# Mutating a minibinder against a carrier domain-containing protein

Target, a carrier domain-containing protein or one domain of it: MPENAELRKVADFLATQPAAAEVTYDDLTRAKTREELGISSLNMILILVNYLKEHTGGTVALKPEWVSRLNDVEGILSVFREIDRESRTAASA

Starting minibinder, 91 residues: SLSPEEVIRKLDREFERALRSIDDIEAFIRGVEQIIRLAEEFLREEERRGRNSRRRRRFVEYLSRILDALTQFLGVFEEELEREEERERRR

Predicted starting complex, target first:
């Protein structure tokens, strides 16, 4: 079966982050919470800020409402997906 | 004095404490500002040590990255506070 491409993208990014380098694609498929991934709230903010810089070139600003969504894996994925969507919109403007 | 691991855990706990006030943006901003000052103090202490092991150099890099990220994060919430104050001024 082919891997989920969006999940693979997130896993590949996390592998570049010192605070999440041990998190694998398989971990993302199995874990329910951020805590199960071993990522602290503070480190999750660091990772999110880095993602915004590296994947959007700074064209997408962090939104305060994202912070409460970072406590579980589905929330994290939804935030990354929203960032990707907004990045495509900003690039076409 | 605290080890790098103990400092990281302390910063994590302080951030979790600040998150409990996220619905009170002014209180949250003050909490994050406190964490920034604390991390700056730890960074200054580490820089005073002079020669550092690889473990300690990675710790300094971590503190620098956290400070940069928290500063950007703080700016987002400061803008949110300004939007709330603007809405209140309109009656």
């Amino acid at each position: 079966m082919p891997e989920n491409a969006e999940l693979r993208k997130v896993a590949d990014f996390l592998a570049t982050q010192p605070a999440a380098a041990e998190v694998t694609y398989d971990d993302l498929t199995r874990a329910k919470t951020r805590e199960e991934l071993g990522i602290s709230s503070l480190n999750m903010i660091l990772i999110l800020v880095n993602y915004l810089k590296e994947h959007t070139g700074g064209t997408v600003a962090l939104k305060p409402e994202w912070v409460s969504r970072l406590n579980d894996v589905e929330g994290i994925l939804s935030v990354f997906r929203e960032i990707d969507r907004e990045s495509r919109t900003a690039a076409s403007a | 004095s605290l080890s790098p691991e103990e400092v990281i855990r302390k910063l994590d706990r302080e951030f979790e404490r600040a998150l409990r006030s996220i619905d009170d943006i002014e209180a949250f901003i003050r909490g994050v500002e406190q964490i920034i000052r604390l991390a700056e103090e730890f960074l200054r202490e580490e820089e005073r040590r002079g020669r550092n092991s690889r473990r300690r150099r990675r710790f300094v890099e971590y503190l620098s990255r956290i400070l940069d990220a928290l500063t950007q994060f703080l700016g987002v919430f400061e803008e949110e506070l300004e939007r709330e104050e603007e809405r209140e001024r309109r009656r």

The site centres on the target's hydrophobic L42, I45, L46, V49, L62, P64 and V67, bordered by polar S40, S41 and N43. The binder meets it with helices 1 and 3 and a loop. Mutations always refer to the binder, and each trial is compared with the current lead, initially the starting design. All structures and binding effects are computed rather than measured, and may be mistaken.

## Helix 3 and the hydrophobic patch

Trial 1 is V76->A, at a valine resting on target L62 and P64. For this variant, the predicted strength of binding persists. Alanine reaches both partners, suggesting that a small side chain suffices. The current lead keeps valine.

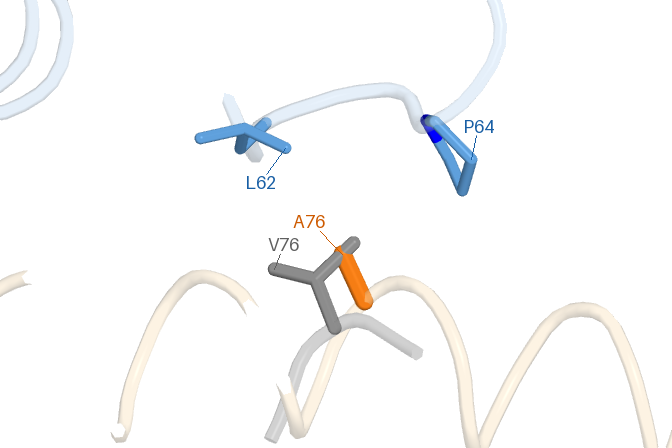
V76->A beside target L62 and P64, with the old side chain gray, the new one orange and target residues blue. Each close-up shows one of several predicted models, with close polar atoms joined by dashes; the text goes by what most predictions agree on, which may be fewer bonds.

Trial 2 is I66->S + V76->G. The isoleucine lies against target L42 and L46, the valine against L62 and P64. The pair seems to hurt predicted binding badly and is dropped. No reliable bound arrangement emerges. Lost hydrophobic surface or a helix loosened by glycine could be responsible.

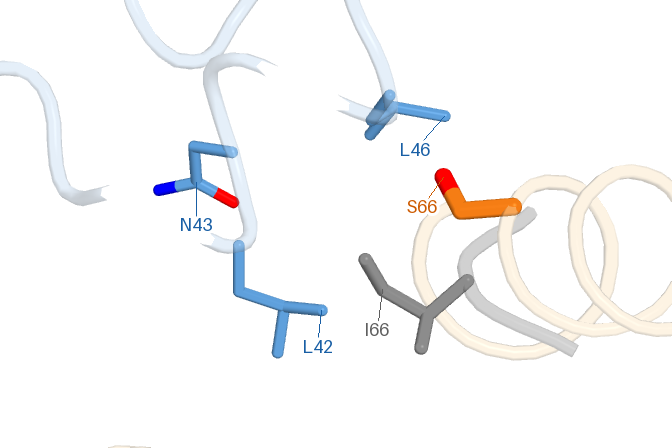
I66->S, overlaid on the earlier design's pose, with target L42, N43 and L46.

Trial 3, F77->N, replaces a ring covering target P64 and V67. After this mutation, the binder is expected to bind much more loosely. Asparagine reaches only P64, while binder F73 trades target I45 for P64 and binder V76 loses target L62. The ring probably helps seat this stretch of helix, and it stays.

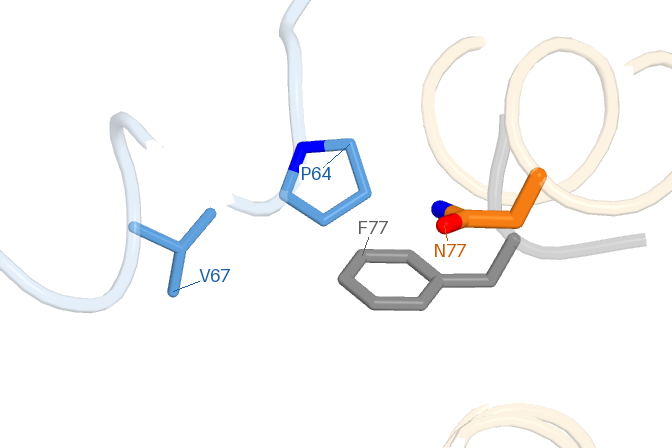
F77->N with target P64 and V67.

Trial 4 is F15->I + F77->W. F15 touches target S41, L42 and I45, and F77 touches P64 and V67. Modelled binding strength shrinks sharply, so neither is kept. I15 retains its partners, but W77 misses target V67. Binder L70 leaves target L42, and binder D12 shifts from target S40 to the backbone of S41 and L42. Shape may matter beyond hydrophobicity at either position.

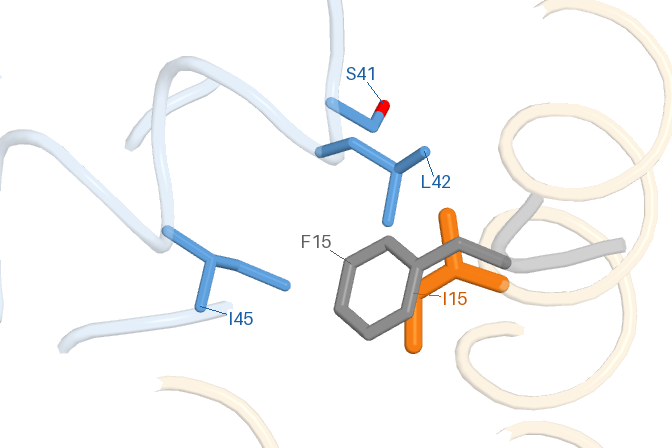
F15->I with target S41, L42 and I45.

## Around target L42 and L46, and along helix 3

Trial 5, R65->M, changes an arginine that grazes target L46. It seems to help predicted binding, and the variant becomes the current lead. Methionine also only brushes L46, so contacts do not explain the gain. Removing a charge beside a hydrophobic surface may contribute.

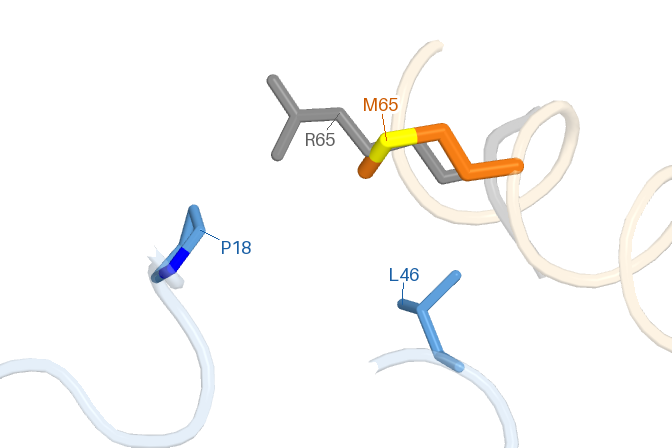
R65->M with target P18 and L46.

Trial 6 is F15->Y + I66->A, at residues covering target S41, L42 and I45, and L42 and L46, respectively. The binder is predicted to bind about as before, and the current lead stands. Y15 preserves the ring's contacts, while A66 keeps only target L46. Binder D12 adds packing against target L42 and hydrogen bonds to the S41 and L42 backbone, perhaps compensating.

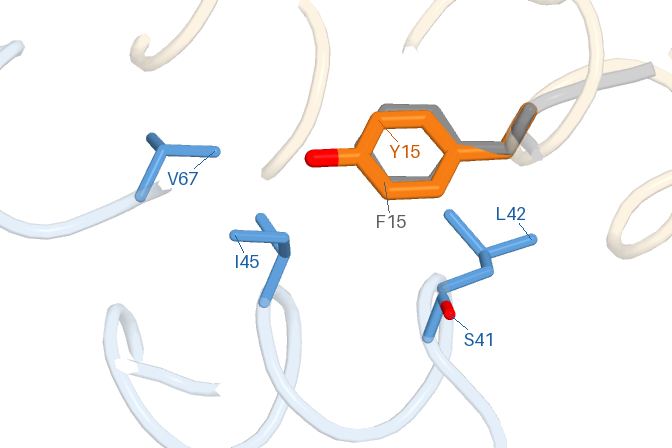
F15->Y with target S41, L42, I45 and V67.

Trial 7 is D68->N + F77->N. D68 forms a salt bridge with target K53, and F77 sits on target P64 and V67. Computed binding strength falls steeply, and the pair is discarded. Neither asparagine holds a lasting contact, and binder F73 and V76 shift as in trial 3. F77->N was already very costly alone, so the salt bridge's value remains unclear.

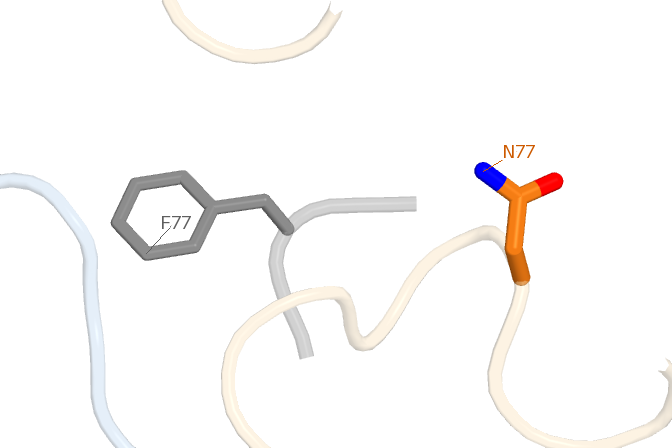
F77->N, with the old binder overlaid on the new pose and no target residue near enough to draw.

Trial 8, Y62->W, replaces a tyrosine that hydrogen-bonds to target N43 and leans on L46. It seems not to matter for predicted binding, and tyrosine stays. Tryptophan keeps the hydrogen bond and packs against target L42 instead, while binder E16 gains a salt bridge to target R34. Either hydrogen-bonding aromatic apparently serves.

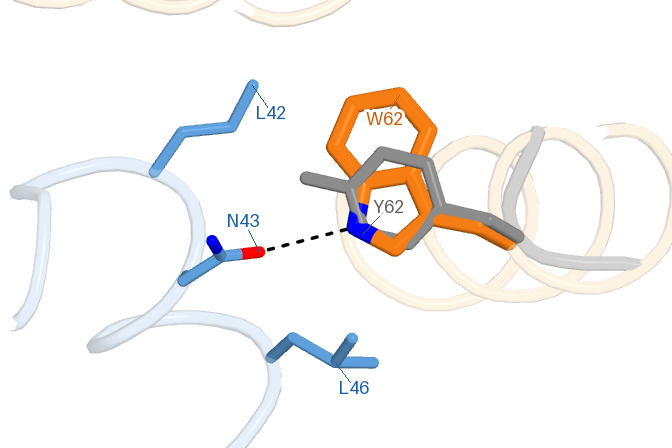
Y62->W with target L42, N43 and L46.

Trial 9 is F15->T + E80->D. F15 covers target S41, L42 and I45, and E80 meets target P64. After these mutations, the modelled binder holds far more loosely, so both are dropped. T15 loses target I45, and D80 has no stable partner. Both shorter side chains probably fall short of hydrophobic surface, though their effects cannot be separated.

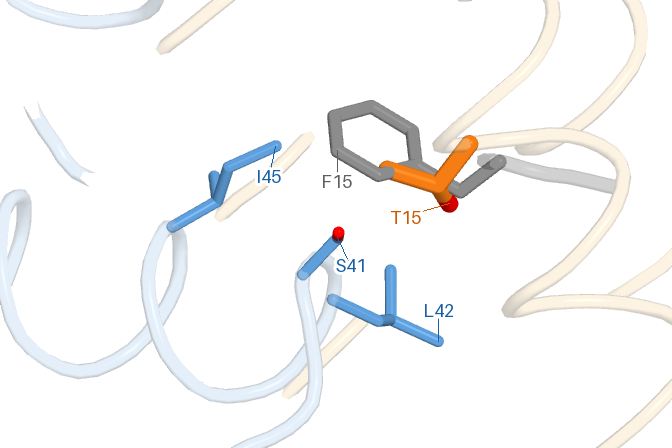
F15->T with target S41, L42 and I45.

Trial 10 is E16->H + Y62->V. E16 hydrogen-bonds to target S41, and Y62 engages target N43 and L46. Predicted binding strength shrinks greatly, leaving the current lead in place. Histidine keeps the S41 bond, but valine loses touch with the target. Binder I66 and E80 also lose target L46 and P64, respectively. The missing ring and hydroxyl are a plausible cause, though not an isolated one.

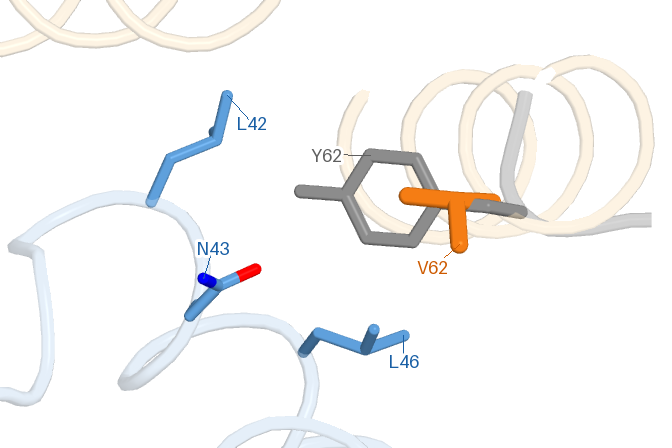
Y62->V with target L42, N43 and L46.

Trial 11 is I25->L + M65->S. I25, in helix 2, has no regular target contact, and M65 skims target L46. The pair seems to help computed binding, and both enter the current lead. L25 remains out of contact, while S65 settles against target L46. A small residue may fit better there, or leucine may improve the binder's own packing.

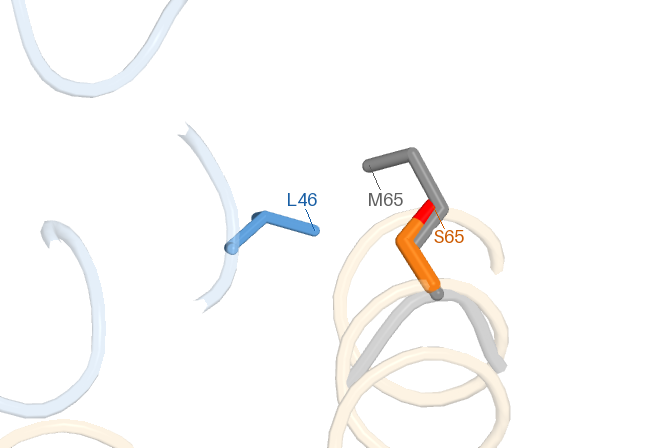
M65->S with target L46.

## Around target L62 and the polar rim

Trial 12 is Q72->I + F73->L. Q72 lightly touches target V49 and K53, and F73 lies on target I45, L62 and V67. After these mutations, the binder is expected to bind tighter, and both are carried forward. I72 grazes target V49, K53 and L62, L73 keeps only L62, and binder E16 gains a salt bridge to target R34. The reduced packing at 73 does not readily explain the gain; a more hydrophobic position 72 or the bridge might.

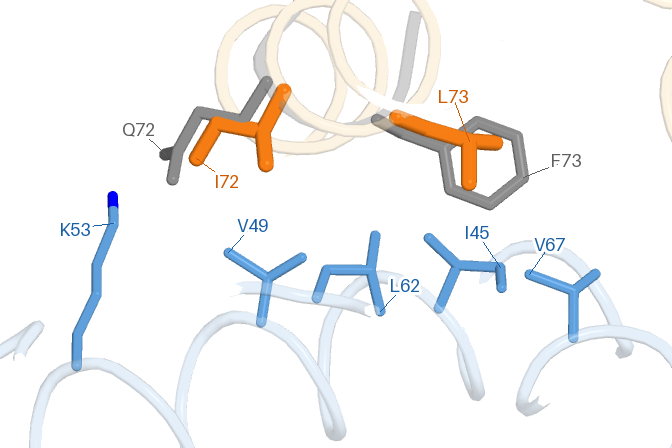
Q72->I + F73->L with target I45, V49, K53, L62 and V67.

Trial 13 is E16->Y + D68->E. E16 pairs with target R34 and hydrogen-bonds to S41, near the like-charged E35, while D68 pairs with target K53. Predicted binding strength holds steady, and the current lead is unchanged. E68 keeps its bridge, Y16 merely brushes target S41, and binder D12 adds packing on target S40. Relief from repulsion by E35 may offset the lost bonds.

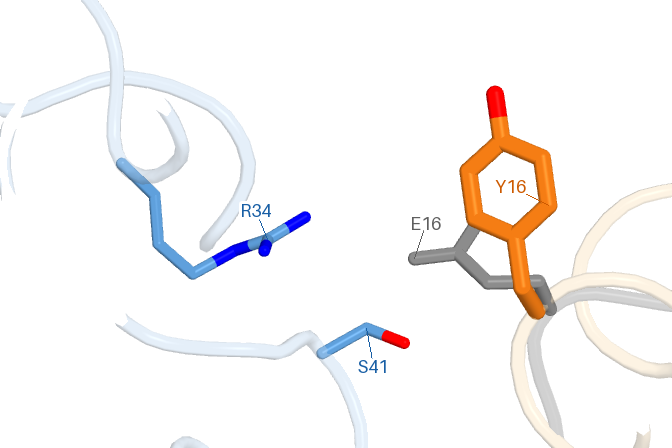
E16->Y with target R34 and S41.

Trial 14 is I22->H + I66->Y. Loop residue I22 contacts target V67, and I66 contacts target L42 and L46. The pair seems to hurt modelled binding and is set aside. H22 leaves V67 and just reaches target S68. Y66 keeps its partners and adds a hydrogen bond to target N43, but binder Y62 loses its packing on target N43 and L46. Crowding between the tyrosines or the lost loop contact could explain the decline.

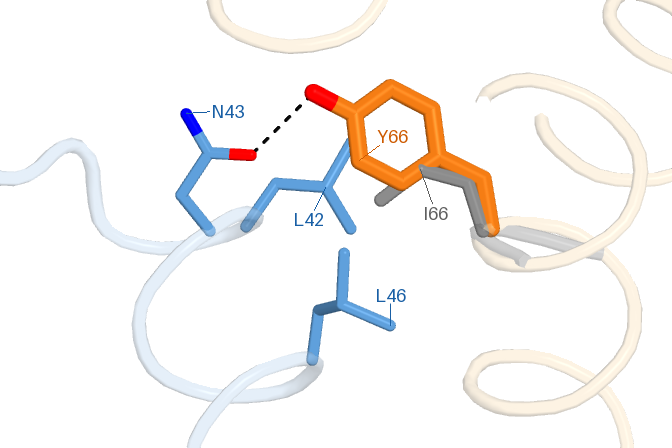
I66->Y with target L42, N43 and L46.

Trial 15, L73->K, replaces a leucine nestled against target L62. The binder is predicted to bind far more loosely, so leucine stays. The variant cannot be placed on the target with confidence, probably because lysine would bury an unpaired charge among hydrophobic residues.

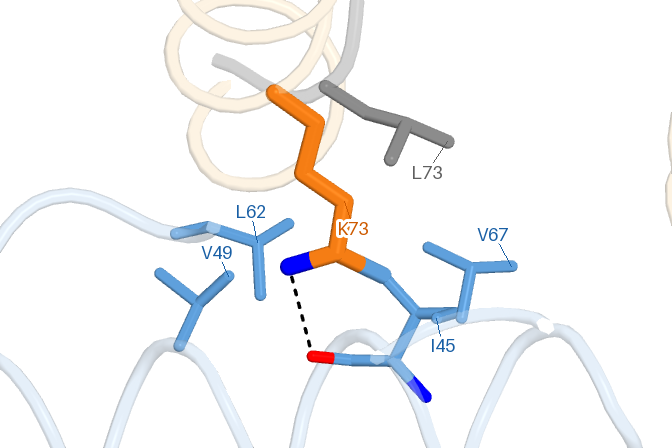
L73->K with target I45, V49, L62 and V67.

Trial 16 is A69->F + V76->Y. A69 fits against target L46 and V49, and V76 against target L62, K63 and P64. For this variant, computed binding strength drops sharply, and neither mutation is kept. No dependable complex emerges. Either ring may be too bulky where helix 3 runs close to the target.

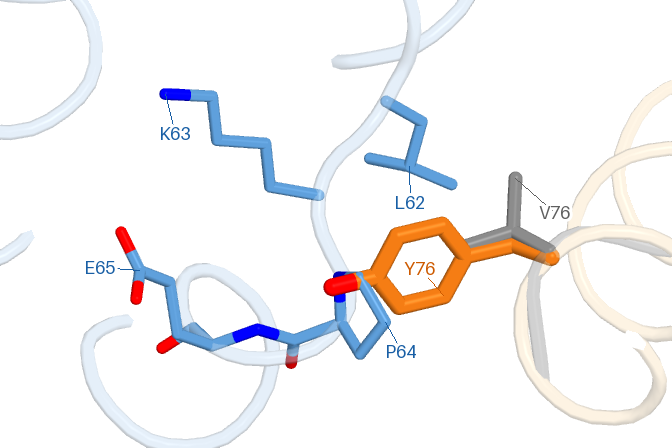
V76->Y, overlaid on the earlier design's pose, with target L62, K63, P64 and E65.

Trial 17 is L11->I + D12->E. L11 grazes target L42, and D12 hydrogen-bonds to target S40. The pair seems to make little difference to predicted binding and is not adopted. Both new residues pack against target L42, and E12 keeps the S40 bond. Binder E16 loses its bridge to target R34, possibly cancelling any gain.

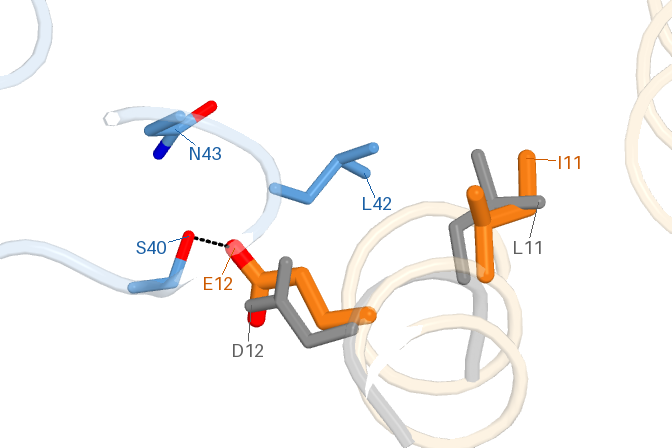
L11->I + D12->E with target S40, L42 and N43.

## The whole interface

The best design comes from trial 12. It carries I25->L + R65->S + Q72->I + F73->L relative to the start, and is predicted to bind far better, with a confidently modelled interface.

Final sequence: SLSPEEVIRKLDREFERALRSIDDLEAFIRGVEQIIRLAEEFLREEERRGRNSRRRRRFVEYLSSILDALTILLGVFEEELEREEERERRR

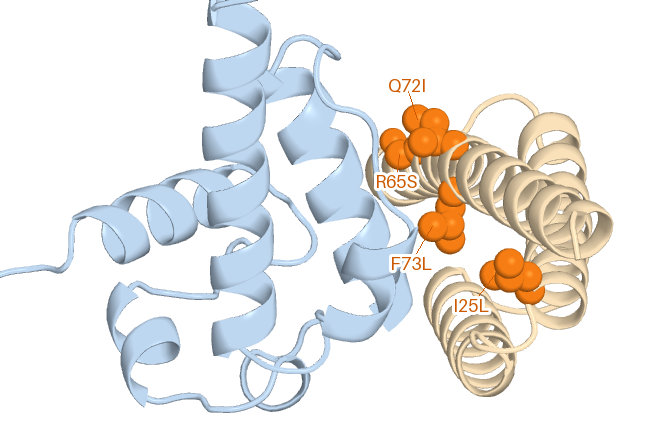
The final complex, with the target pale blue, the binder pale orange and side chains that differ from the start as orange spheres.

The predictions favor a closely fitted hydrophobic face on the binder. It uses phenylalanine at 77 over target P64 and V67, an aromatic at 15 reaching target I45, and tyrosine or tryptophan at 62 bonding to target N43. Between these, they favor leucine at 73 together with isoleucine at 72, compact residues at 69 and 76, and aliphatic ones at 22, 66 and 70. Position 65 does better uncharged, best as serine alongside L25.

At the rim, acidic binder residues 12, 16 and 68 meet target S40, R34 and K53, respectively, and tolerate some change. The clearest things to avoid are lysine at 73 and asparagine at 77. On the evidence of paired mutations only, the predictions also disfavor losing the ring at 15 or 62, adding rings at 69 and 76, and combining serine at 66 with glycine at 76.